Designing a minibinder against a ubiquinone O-methyltransferase

The target is 3-demethylubiquinone-9 3-O-methyltransferase from the cyanobacterial group Oscillatoriophycideae, possibly a single domain of it. The site combines helices, strands and loops, mostly near the end of the chain, and mixes hydrophobic with charged side chains.

Target sequence: MKKNDLEFYDLSANQWWDKNAKIYALYYLNQPRFKFFDRYVPHWQGLKVLDVGCGGGFSCEFMAKRGAIIYGIDSSAKCIEVAQKHSGENSLDINYKIGIAESLPYENNTFDFVICVDVLEHVSDYRQVVSEIYRVLKPGGIFLYDTINRNFQSRFMMIWLMENLLRS

Starting binder, 79 residues: MSELDEEEKISFESNGVDIEIGRDKRGRVVVRARFDPDDEDKEDLKEMLIDMVQIFAEHRNLNSEVEEEENEADVYLWR

Modelled complex:
Amino acid sequence: MKKNDLEFYDLSANQWWDKNAKIYALYYLNQPRFKFFDRYVPHWQGLKVLDVGCGGGFSCEFMAKRGAIIYGIDSSAKCIEVAQKHSGENSLDINYKIGIAESLPYENNTFDFVICVDVLEHVSDYRQVVSEIYRVLKPGGIFLYDTINRNFQSRFMMIWLMENLLRS
Amino acid sequence: MSELDEEEKISFESNGVDIEIGRDKRGRVVVRARFDPDDEDKEDLKEMLIDMVQIFAEHRNLNSEVEEEENEADVYLWR
């Protein structure tokens, strides 16, 4: 896990929803990201979704507004506080927790969909994180992974359709 | 490199990585990824993709095998 990247998110928490802050660039990345994800998740309504590394809540609120039942988890208490406040002010019912991705505080086979954005390349034990994600996913559940590198011209986005690997 | 059944093949692209998932002639599921040769993170991305698929295989009690090339990786899954 790259320490300085996690520190940036934590230090940026107070400015998360400020359109002029550097962290707000992550908000603008959501539109093309979810346009891509929509090819694999055509109907968000009623899906039980976990956002791992949810930060101040950009993706969580996007999905909640589309009718998903959203859980968000982040290791930064400051980010979670900001996320809870913002969602409450906007009357969005989102289930936020402070926690680490290497030990998710959820039961096996809970979620239809897990999203993980800009997290796996920053953790020191991504194998454990991926194992926890598979544990909490329902059979046939979808794990969507995306990352942002330092060069906006070079973005990597990976989608797993785990149950569809074995559809026959 | 194994030929995949075109009627069962799923293809998608994520900025610089082309992914295909299908079946070979032996009936194994194949996750095939082609990486951007010029991506400085290519080897790290390849390792992460292989690990993700192999961890999935472990969770489903599947056998797996990896075939790597400089800019490509195949992960085979079977019972």

All structures and outcomes here are computed predictions, untested by experiment.

At the start, the binder's first helix lies against target Y126, V130 and Y134, while its first three strands meet target Y40 and the stretch from R155 to S168. Each design edits the running best, initially this starting binder, and is compared with it.

1. M52->I is predicted to neither help nor hurt binding. In the binder's first helix, methionine touches target V130 and W160, and its backbone hydrogen-bonds to Y134. Isoleucine trades W160 for I159 and keeps the rest, while binder L49 loses target M158. Either hydrophobic side chain seems to serve, and the edit is not kept.

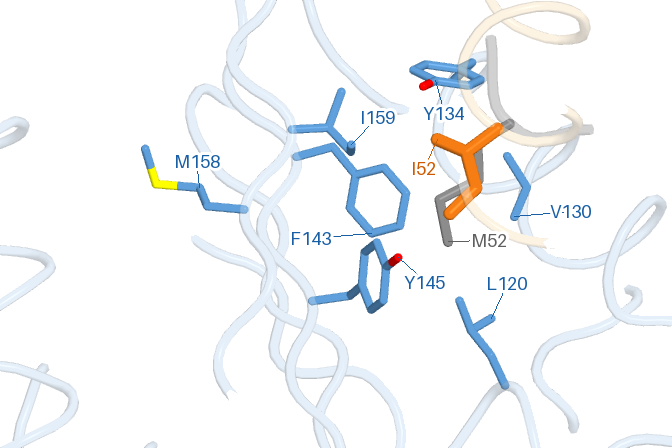
M52->I near target V130, Y134 and I159, with the old side chain gray, the new one orange and target residues blue. Here and below, any dashes link polar atoms that lie close in one sampled model; a bond that most other predictions lack is treated as absent in the text.

2. Between the running best and the L62->A variant, the better predicted binder is the running best. Leucine, in a binder loop, rests against target L166. The variant cannot be placed reliably, so its contacts are unknown, but alanine is plausibly too short to preserve that hydrophobic pairing.

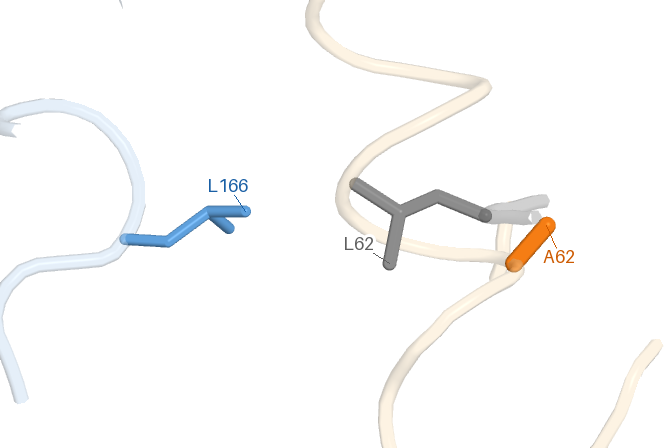
L62->A beside target L166, with the variant laid onto the earlier pose.

3. With F12->W/N15->G, the binder's predicted hold on the target tightens. On the first strand, phenylalanine touches target Y40; the larger tryptophan reaches F36, M157 and M158 and hydrogen-bonds to the M157 backbone. Binder I10 takes over Y40. In the following loop, asparagine's contact with target R155 becomes a backbone-to-backbone hydrogen bond from glycine. Either edit could be responsible, and both enter the running best.

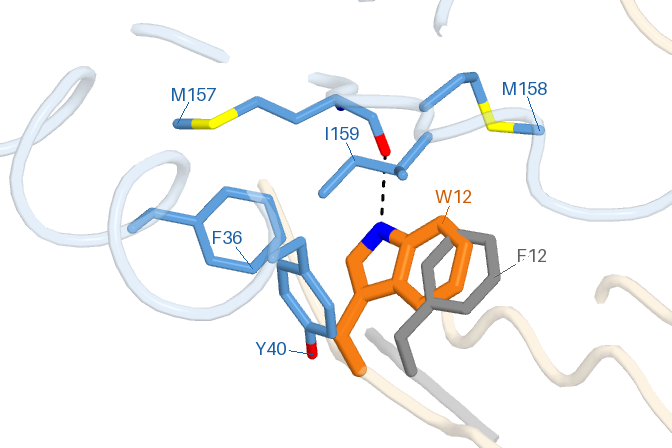
F12->W among target F36, Y40, M157 and M158.

4. For I55->Q/L62->V, predicted affinity is far lower than for the running best. Binder I55, in the first helix, sits against target R127, V130, S131 and Y134, and binder L62 against target L166. No dependable arrangement emerges for the variant. Glutamine brings a polar amide to a largely hydrophobic contact and valine shortens the loop side chain, so both may contribute.

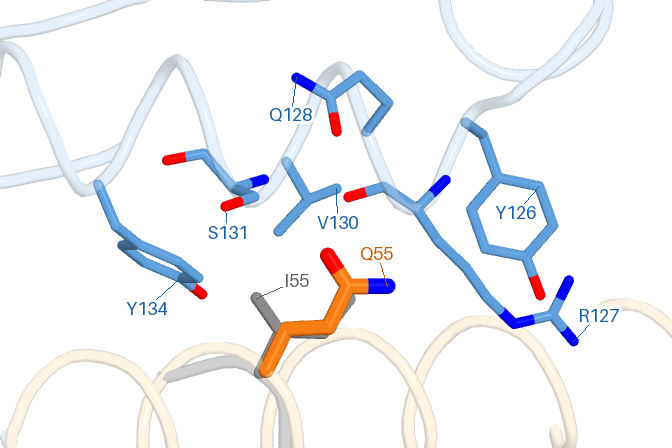
I55->Q near target R127, V130, S131 and Y134, with the variant laid onto the earlier pose.

5. I55->S/L62->Y probably brings a large loss in predicted affinity. Again the variant's placement is uncertain. Small, polar serine would cover little of target V130 and Y134, and tyrosine may fit poorly where leucine meets target L166. The two effects cannot be separated.

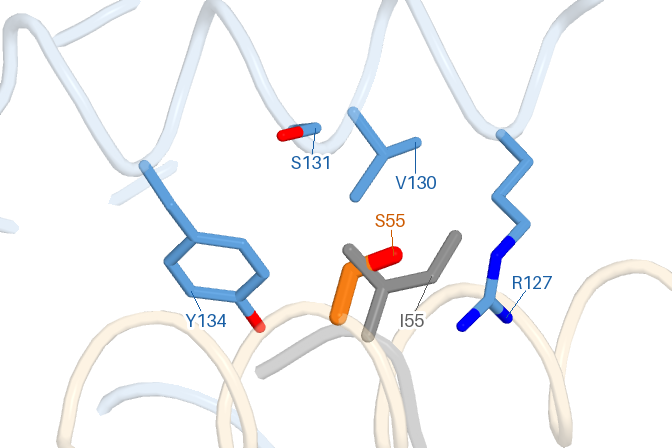
I55->S near target R127, V130, S131 and Y134.

6. With I19->Y, predicted binding comes out weaker than for the running best. Isoleucine, on the second strand, contacts target F156 and M158, whereas tyrosine only grazes R155. Binder I21 and R23 gain contacts, but binder I10 and V17 lose target Y40 and F156, and binder W12 loses its hydrogen bond. The bulky ring appears to unsettle its neighbours.

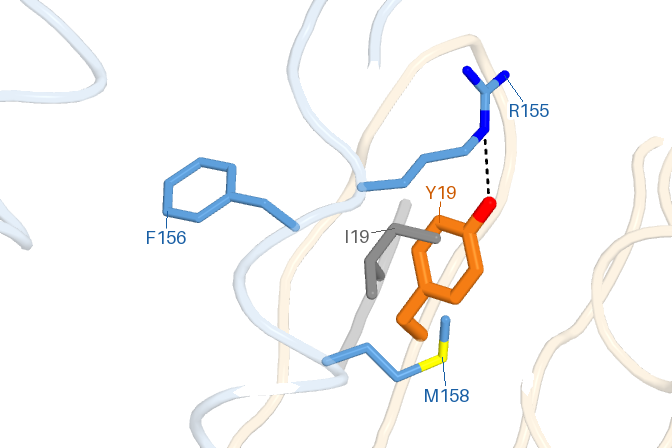
I19->Y near target R155, F156 and M158.

7. V29->S/I55->Y is predicted to hurt binding greatly. Valine, on the third strand, nestles among target M162, L165 and L166, a nonpolar patch unlikely to suit serine. Tyrosine at binder position 55 may be too large for isoleucine's place beside target V130 and Y134. With no trustworthy model of this complex, either explanation remains possible.

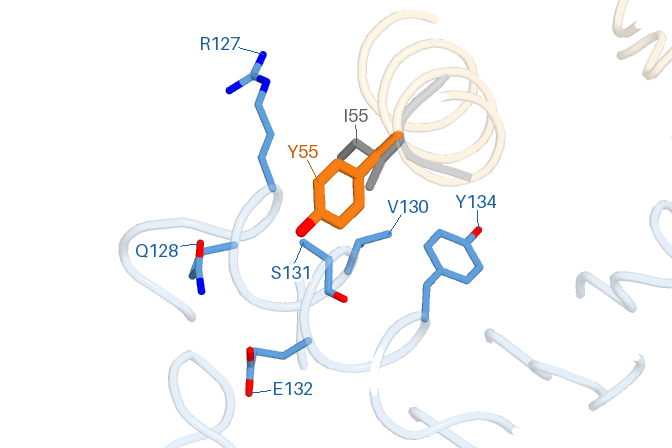
I55->Y near target R127, V130, S131 and Y134, with the variant laid onto the earlier pose.

8. Between the running best and the E47->R/M52->I variant, the better predicted binder is the variant, by a wide margin. Both edits lie in the first helix. Glutamate forms a salt bridge with target R127, while arginine merely brushes Y126. Isoleucine keeps methionine's contacts with target V130, F143 and Y145 and exchanges W160 for I159. Elsewhere, binder E8 and R23 gain target L165 and binder I10 gains W160, though binder W12 loses target M157.

M52->I alone makes little difference in design 1, which suggests a role for arginine, but that background differs and the contacts offer no clear cause. Both edits are carried forward.

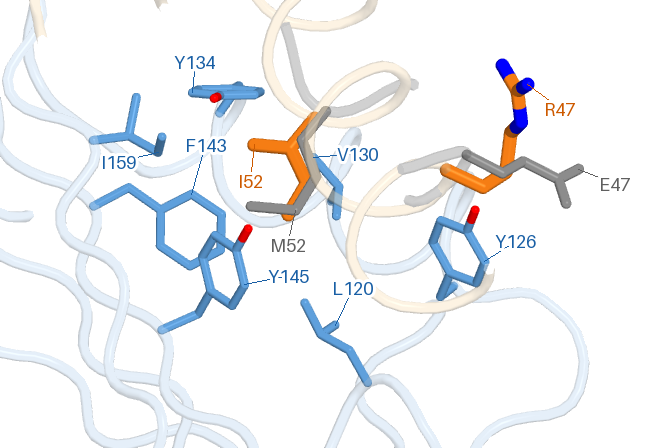
E47->R/M52->I near target Y126, V130, F143, Y145 and I159.

9. With H59->Y/R60->H, the predicted hold loosens sharply. Near the end of the first helix, histidine 59 touches target S131 and Y134, and tyrosine shifts to Y134 and R135. Binder R60 forms a salt bridge with target E163; its mostly neutral replacement only touches that residue. Binder M48 also loses target Y126. The lost charge pair is a plausible cause, though tyrosine may share the blame.

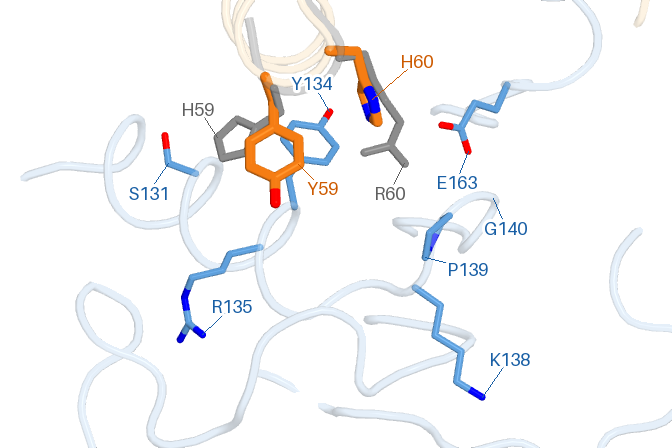
H59->Y/R60->H near target S131, Y134, R135 and E163.

10. For R47->M, predicted affinity is far lower than for the running best. Arginine skims target Y126, and methionine skims Y126 and R127, so local contacts explain little. The whole binder shifts, gaining contacts with target L161 and M162 but breaking the salt bridge from binder D39 to target R155. Arginine may help indirectly by favoring the earlier orientation.

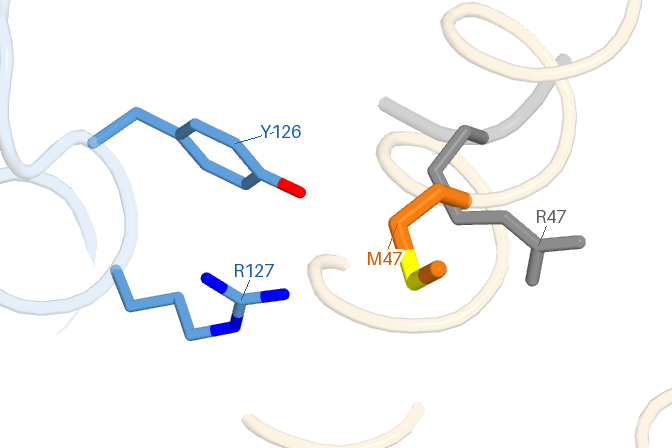
R47->M beside target Y126 and R127.

11. L77->F probably costs a great deal of predicted affinity. On the fifth strand, leucine hardly reaches target L166, and phenylalanine makes fuller contact. Yet binder L45 loses target T147 and M157, and binder M48 loses target E121. The larger ring may disturb how the first helix sits, outweighing the local gain.

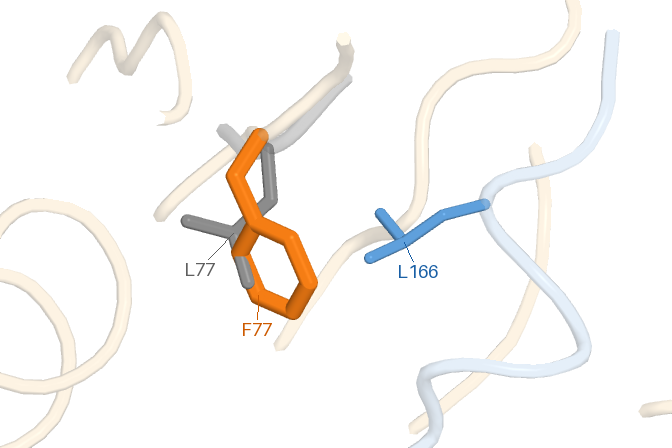
L77->F beside target L166.

12. With G15->D, predicted binding comes out much weaker than for the running best. Glycine lies lightly against target S154 and R155, while aspartate adds a salt bridge to R155. The contacts alone do not explain the loss. Perhaps this binder loop prefers a backbone shape that glycine adopts more easily.

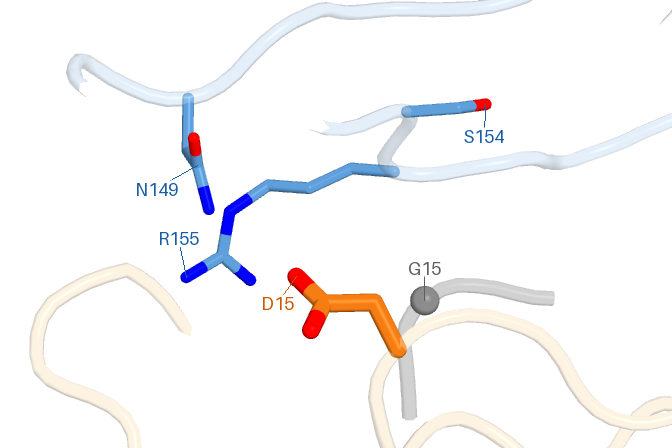
G15->D near target N149, S154 and R155.

13. F56->Y is predicted to help binding. In the first helix, phenylalanine contacts target Y134, L161 and L166. Tyrosine keeps these and adds a hydrogen bond to E163, and binder W12 and I19 pick up target M157. The likely benefit is a hydroxyl that finds a partner while the ring stays in place. This becomes the running best.

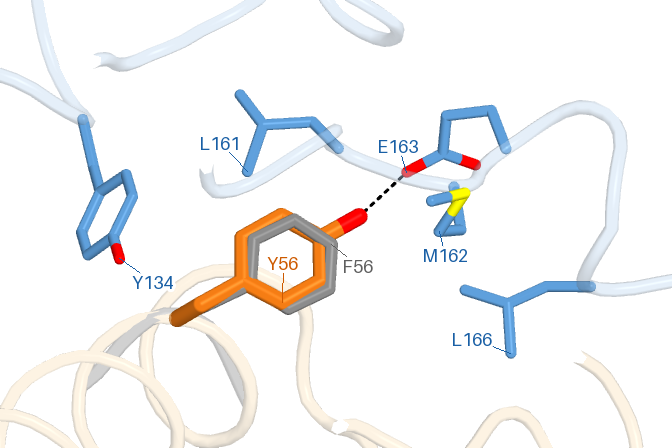
F56->Y among target Y134, L161, E163 and L166.

14. Between the running best and the S14->V variant, the running best is predicted to bind far better. Serine, on the first strand, hydrogen-bonds to the backbone of target S154 and F156. Valine touches F36, F156 and M157 but has no hydroxyl, and binder I10 and W12 lose target Y40 and M157, respectively. The hydrogen bonds probably keep this strand aligned.

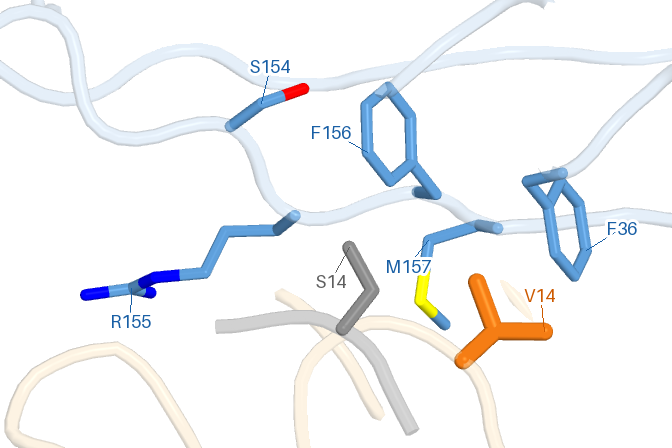
S14->V near target F36, S154, F156 and M157.

15. With D41->S, the predicted hold loosens markedly. Aspartate, early in the first helix, forms a salt bridge with target R155, whereas serine finds no lasting partner. Binder I10 and W12 again lose target Y40 and M157. The charge pair seems to anchor this end of the interface.

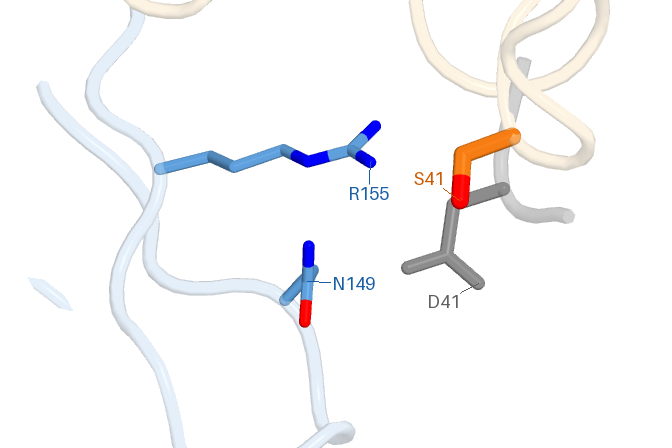
D41->S near target N149 and R155.

The overall best is design 13, which carries F12->W/N15->G/E47->R/M52->I/F56->Y. It has a confidently modelled interface and is predicted to bind far better than the starting binder.

Final sequence: MSELDEEEKISWESGGVDIEIGRDKRGRVVVRARFDPDDEDKEDLKRMLIDIVQIYAEHRNLNSEVEEEENEADVYLWR

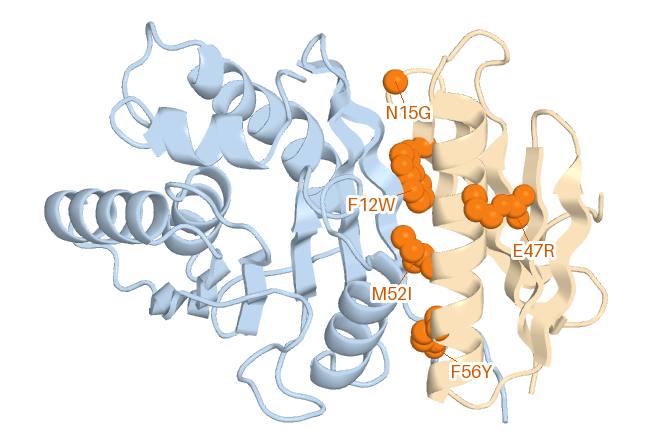
The final complex, with the target pale blue, the binder pale orange and side chains that differ from the start as orange spheres.

The predictions favor a hydrophobic centre. Binder I52 and I55 cover the surface around target V130 and Y134, and binder Y56 joins them while hydrogen-bonding to target E163. Binder V29 and L62 meet target L166, and binder W12 and I19 meet target M157. The evidence for W12, V29 and I55 comes only from paired edits.

Around that centre, the predictions favor a small hydroxyl at binder position 14 for the target backbone, glycine at 15, an acid at 41 for target R155, and probably arginine at 60 for target E163. Arginine at 47 is also favored, despite little direct contact. They disfavor aromatic bulk at 19 and 77, alanine at 62, and probably polar or oversized replacements at 55. A new contact, even a salt bridge, is no assurance of stronger predicted binding.